User: My target is a response regulatory domain-containing protein: MSTILIVDDEYLIAEILSFALEDEGYLTVTAGSGSRALTILDRERPHLIITDYMMPGMNGIEFAEAARSNKQFETVPIILMSGAQAHLGVSRPDLFAAVYEKPFDIGLMVQNVKRLLGGL

My starting minibinder is: NLIAIAEVRSFSEFLARALDLIERGELTREEFLQLAFEFIVRKEDKVAEEFDEEDARRVLRRLGEAVQ

What is the site like?

Expert: The target offers a hydrophobic patch, including helical Leu12, Ile13, Ile16, Phe19 and Ile106 and loop residues Pro103 and Phe104, bordered by acidic side chains. The binder covers it mainly with helices 2 and 4. All structures and outcomes here are computed, not measured.

User: Does swapping binder Gln34 to Tyr and Arg61 to Leu push affinity up or down?

Expert: Far down, by prediction. Gln34 in helix 2 hydrogen-bonds to the backbone of target Phe104 and Ile106, while Arg61 in helix 4 salt-bridges target Glu15. The variant cannot be placed reliably, and neither swap can be blamed alone.

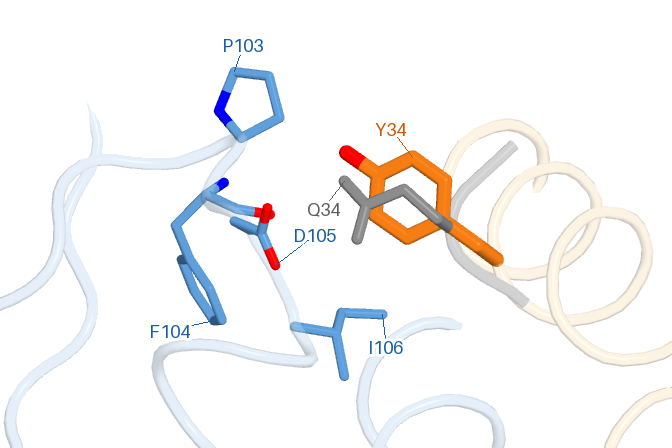
Gln34 to Tyr, overlaid on the earlier pose, with the old side chain gray, the new orange, and target Phe104 and Ile106 blue. The close-ups each come from a single predicted structure, whose polar contacts are dashed; some don't hold up in repeat predictions, and the text doesn't count them.

User: Is Leu33 to Trp a downgrade from the incumbent?

Expert: Yes, a predicted downgrade. This helix 2 position still touches target Ile16, Phe19 and Ala20 and adds a hydrogen bond to target Asp23. However, binder Phe37 loses target Ile16 and binder Arg61 loses its contacts, suggesting the bulky ring shifts the fit.

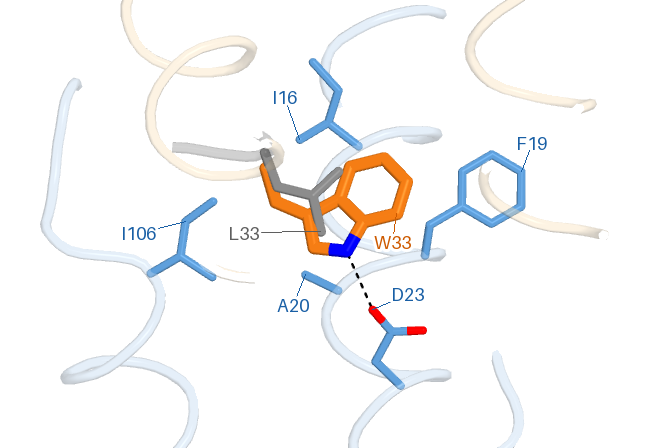
Leu33 to Trp beside target Ile16, Phe19 and Asp23.

User: Can I order Arg61 to Asn without losing binding?

Expert: No, predicted binding drops. Short, neutral Asn gives up the salt bridge to target Glu15 and only grazes target Phe19, so reach and charge probably help here.

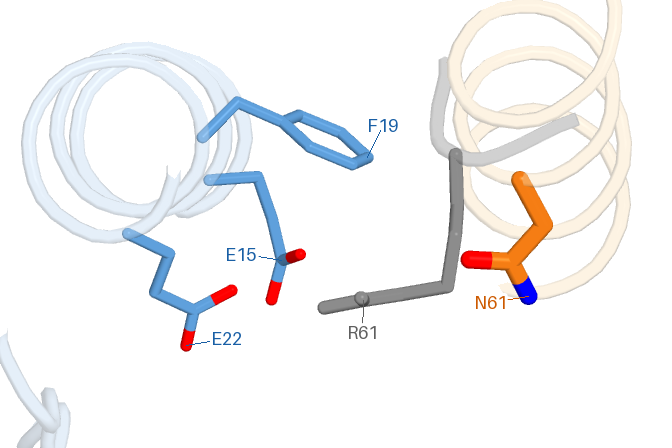
Arg61 to Asn near target Glu15 and Phe19.

User: Do Leu33 to Ser, Glu53 to Ala and Leu60 to Met make the binder less effective?

Expert: Yes, as modelled. In helix 4, Ala53 keeps target Tyr11 and Met60 keeps target Ile16. Little Ser33 hardly reaches the patch and binder Arg61 loses its salt bridge, either of which could contribute.

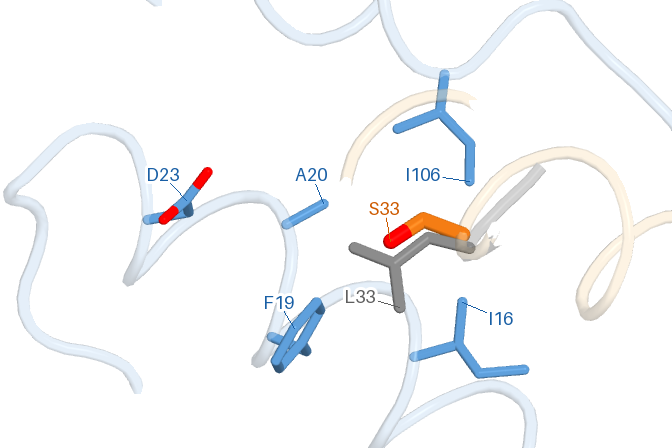
Leu33 to Ser facing target Ile16, Phe19 and Ala20.

User: Which way do Phe37 to Ile and Leu60 to Gln move affinity?

Expert: Sharply down in the prediction, with no dependable placement. Phe37 in helix 2 nestles among target Ile13, Ile16, Pro103, Phe104 and Ile106, and Leu60 covers target Ile16. Shrinking one and making the other polar plausibly undermines the interface's core.

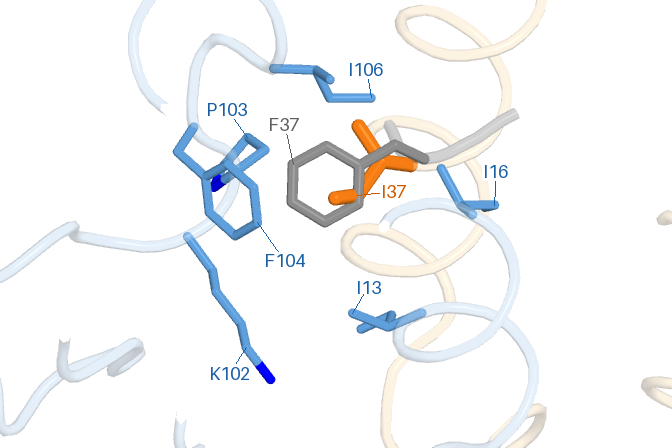
Phe37 to Ile among target Ile13, Pro103 and Phe104.

User: Should I consider Phe37 to Glu a downgrade?

Expert: Yes, a large predicted one, again without a trustworthy complex. A carboxylate probably cannot replace an aromatic ring in that greasy pocket, where burying charge is costly.

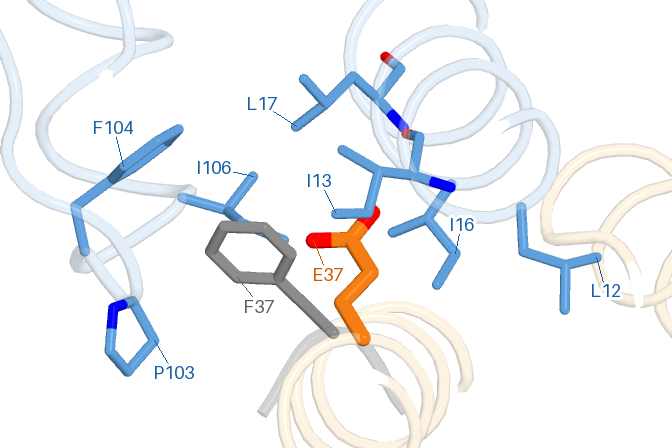
Phe37 to Glu, overlaid on the earlier pose, near target Ile13, Ile16 and Phe104.

User: Can I safely order Leu33 to Asp, Val47 to Phe and Asp52 to Tyr?

Expert: No, expected binding falls steeply. Asp33 retains only target Ile16, Phe47 in helix 3 finds no lasting partner, and loop residue Tyr52 just brushes target Leu12. Charge against the patch is one suspect, though binder Arg61 also loses its contacts.

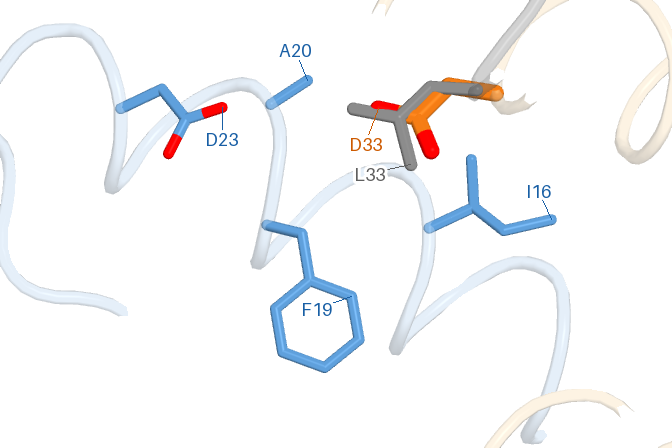
Leu33 to Asp beside target Ile16, Phe19 and Asp23.

User: Does Gln34 to Asn render the binder less effective?

Expert: No, it is predicted to be more effective and becomes the incumbent. Asn loses the hydrogen bond to target Phe104 but keeps the one to target Ile106 and also rests against that residue. The shorter amide may seat the helix better. Binder Arg61 also gains a salt bridge to target Glu22, although binder Glu30 now approaches the like-charged target Asp105.

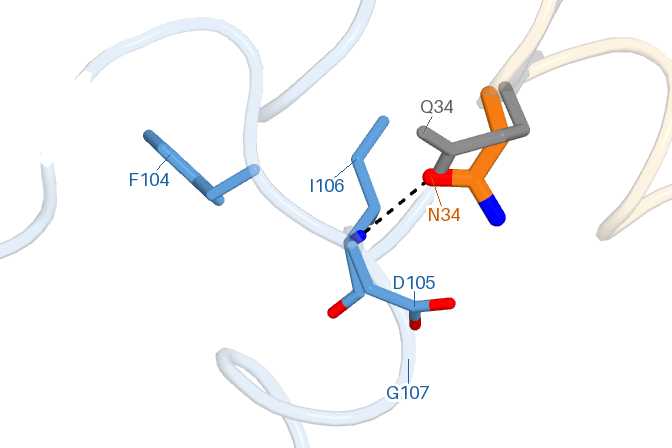
Gln34 to Asn beside target Phe104, Asp105 and Ile106.

User: Do Leu33 to Asp, Asn34 to Glu and Glu53 to Arg raise or lower affinity?

Expert: They lower predicted affinity greatly, leaving no reliable arrangement. Acids replace a hydrophobic contact and a backbone-binding amide near the target's acidic rim, a plausible mismatch, but Arg53's share is unknown.

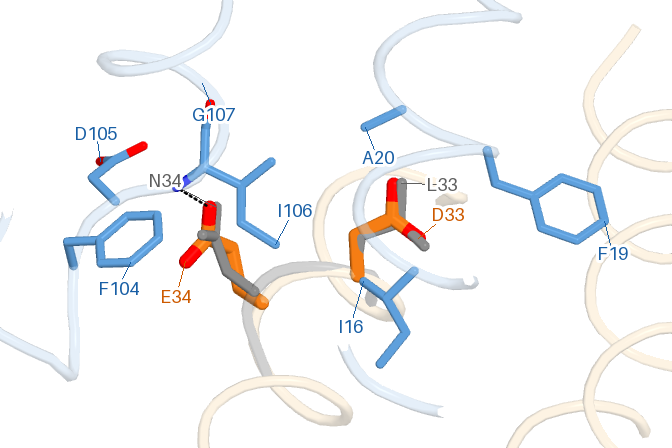
Leu33 to Asp and Asn34 to Glu near target Phe19 and Ile106.

User: Is Leu33 to Tyr with Arg61 to Lys a step down?

Expert: Yes, by prediction. Tyr33 adds a hydrogen bond to target Asp23, but Lys61 loses the salt bridges to target Glu15 and Glu22 and only skims target Phe19. In this setting, the losses seem to outweigh the gain.

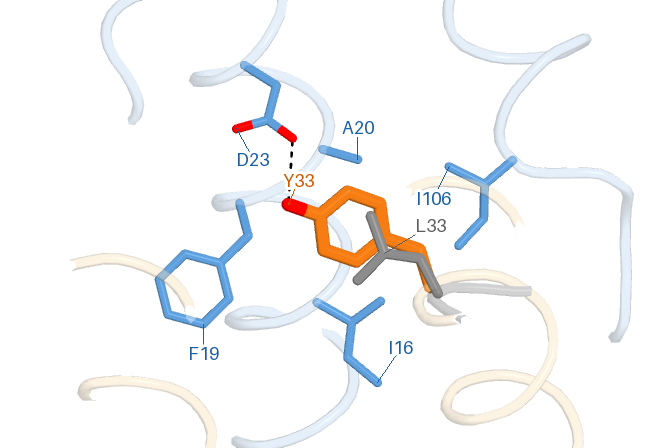
Leu33 to Tyr near target Phe19 and Asp23.

User: Can I order Asn34 to Val and keep binding?

Expert: No, modelled binding drops heavily, and no convincing complex emerges. Valine's branched side chain cannot hydrogen-bond to the backbone of target Ile106, which likely matters.

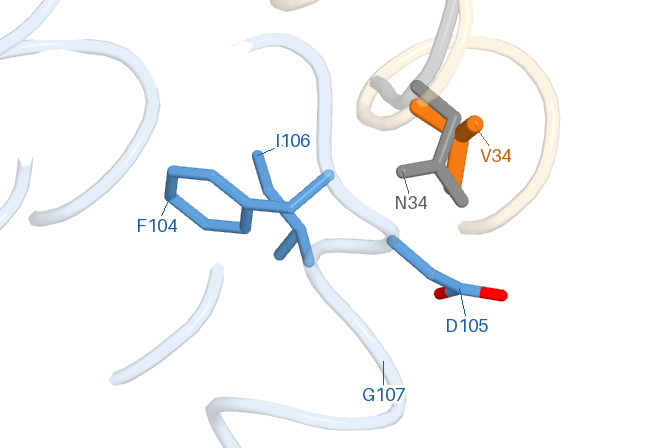
Asn34 to Val beside target Asp105 and Ile106.

User: Does Arg42 to Lys weaken the binder?

Expert: No, it is predicted to be about equally effective, so the incumbent stays. Either long, positive side chain lies against target Pro103 from helix 2.

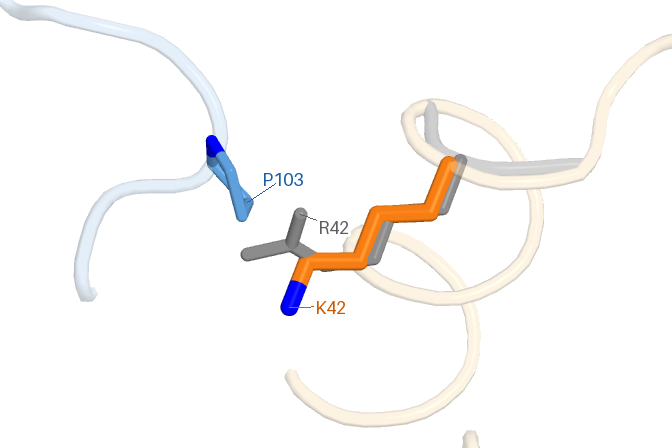
Arg42 to Lys beside target Pro103.

User: Does Glu53 to Asp send affinity up or down?

Expert: Far down, as computed. Asp keeps target Tyr11 and adds a backbone hydrogen bond to it, but brings its charge near target Glu10. That repulsion may be responsible, along with binder Arg61 losing target Glu22.

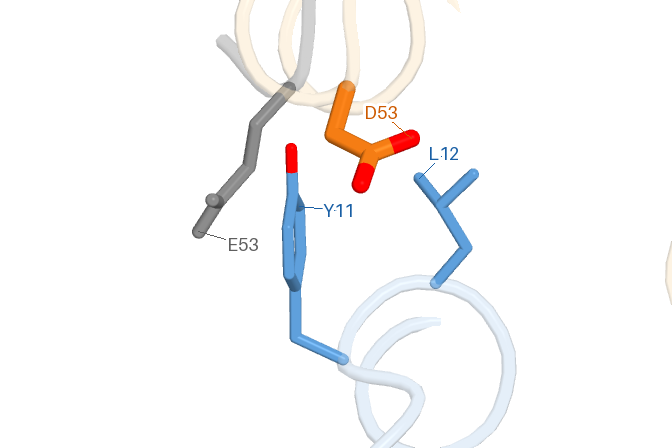
Glu53 to Asp near target Tyr11 and Leu12.

User: Would Glu30 to Ser plus Arg42 to Leu be a downgrade?

Expert: No, a predicted upgrade, and both helix 2 swaps carry forward. Ser30 makes no lasting contact but removes a negative charge beside target Asp105, while Leu42 only grazes target Pro103. Relieved repulsion is plausible, though this round isolates neither swap.

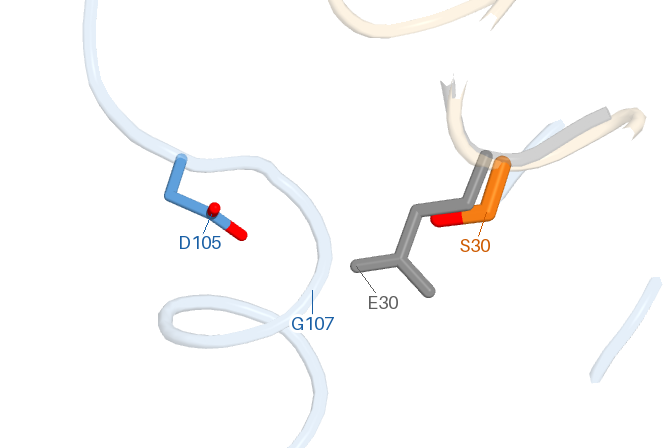
Glu30 to Ser near target Asp105 and Gly107.

User: Can I order Glu53 to Pro without worry?

Expert: Yes, predicted binding holds steady, though the incumbent stays. Proline still rests on target Tyr11, suggesting that this contact needs no charge.

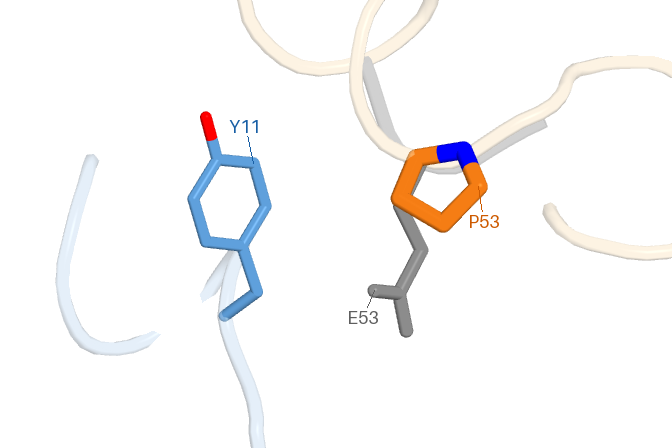
Glu53 to Pro beside target Tyr11.

User: Do Leu33 to Tyr, Lys43 to Phe and Glu53 to Pro reduce effectiveness?

Expert: Yes, in the prediction. Tyr33 hydrogen-bonds to target Asp23, Pro53 keeps target Tyr11, and loop position 43 stays off the interface. Binder Phe37 and Ile40 lose target Ile16 while binder Leu60 regains it, so the contacts offer no clear cause.

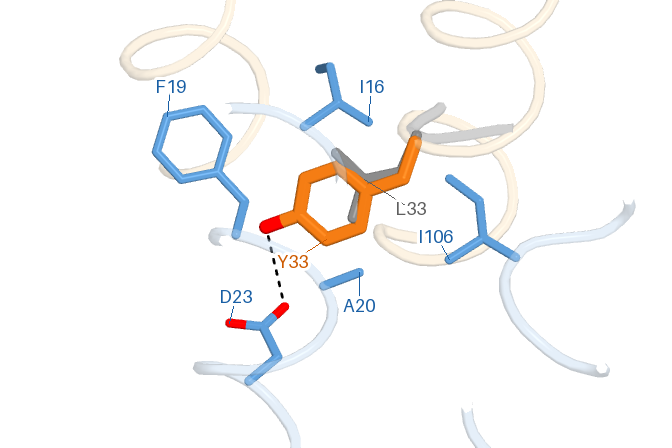
Leu33 to Tyr beside target Ile16 and Asp23.

User: Where do Leu33 to Tyr, Arg58 to Glu and Arg61 to Lys take affinity?

Expert: Up, by prediction, and all three join the incumbent. Tyr33 covers target Phe19 and Ala20, leaving target Ile16 to binder Leu60. Lys61 loses the salt bridges but lies against target Phe19, as binder Arg57 now does. Position 58 in helix 4 has no stable target contact before or after. The same Tyr and Lys fare worse without binder Ser30, Leu42 and Glu58, so context appears to matter, in a way the contacts don't settle.

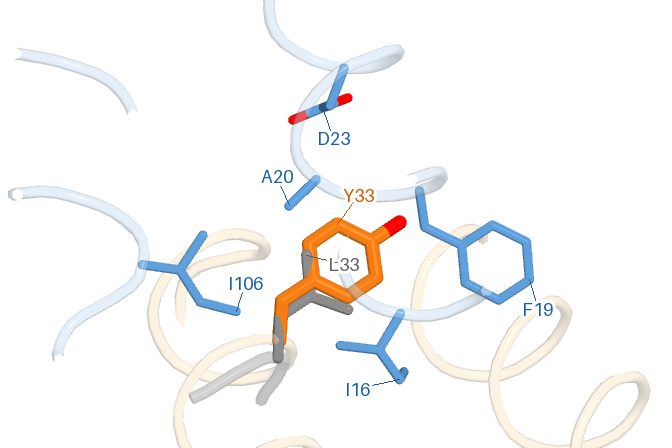
Leu33 to Tyr facing target Phe19 and Ala20.

User: Is Tyr33 to Asp a downgrade?

Expert: Yes, a severe predicted one. Asp loses target Phe19 and scarcely reaches the remaining patch. It is probably too short and too polar.

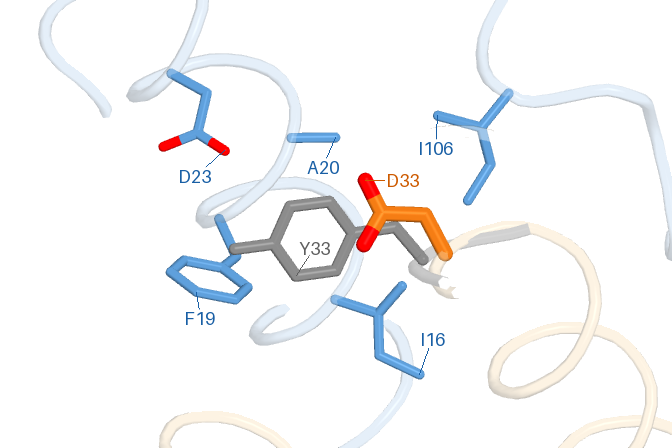
Tyr33 to Asp near target Ile16, Phe19 and Ala20.

User: Can I order Ala18 to Ile without sacrificing binding?

Expert: Yes, binding is expected to hold, and the incumbent stays. Neither residue engages the target from helix 1. Binder Tyr33 gains a hydrogen bond to target Asp23, without evident benefit.

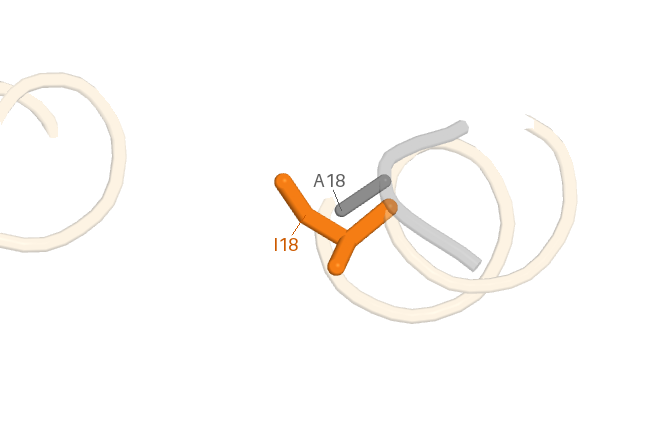
Ala18 to Ile, with no target residue close enough to draw.

User: Which design is best overall?

Expert: The one carrying Glu30 to Ser, Leu33 to Tyr, Gln34 to Asn, Arg42 to Leu, Arg58 to Glu and Arg61 to Lys. It is predicted to bind far better than the start, with a confidently modelled interface: NLIAIAEVRSFSEFLARALDLIERGELTRSEFYNLAFEFIVLKEDKVAEEFDEEDAREVLKRLGEAVQ

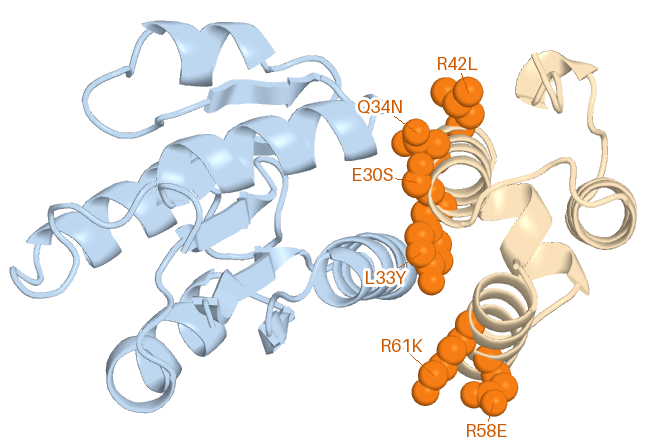
The final complex, with the target pale blue, the binder pale orange and changed side chains as orange spheres.

User: What does this target want from a binder?

Expert: The predictions favor a hydrophobic face on binder helix 2, with Phe37 in the central pocket, supported by Ile40 and Val41, and a short amide, Asn34, bonding to the target's backbone. Binder position 33 suits Leu or, in some settings, Tyr. On helix 4, they favor Leu60 over target Ile16 and a long, positive side chain at 61 against target Phe19. Binder Arg29 and Arg57 pair with the acidic rim.

They disfavor Asp or Trp at binder position 33, losing the amide at 34, and replacing the ring at 37. Acids near the rim also deserve caution: Asp53 fares poorly beside target Glu10, and the best design has neutral Ser30 in place of an acid near target Asp105.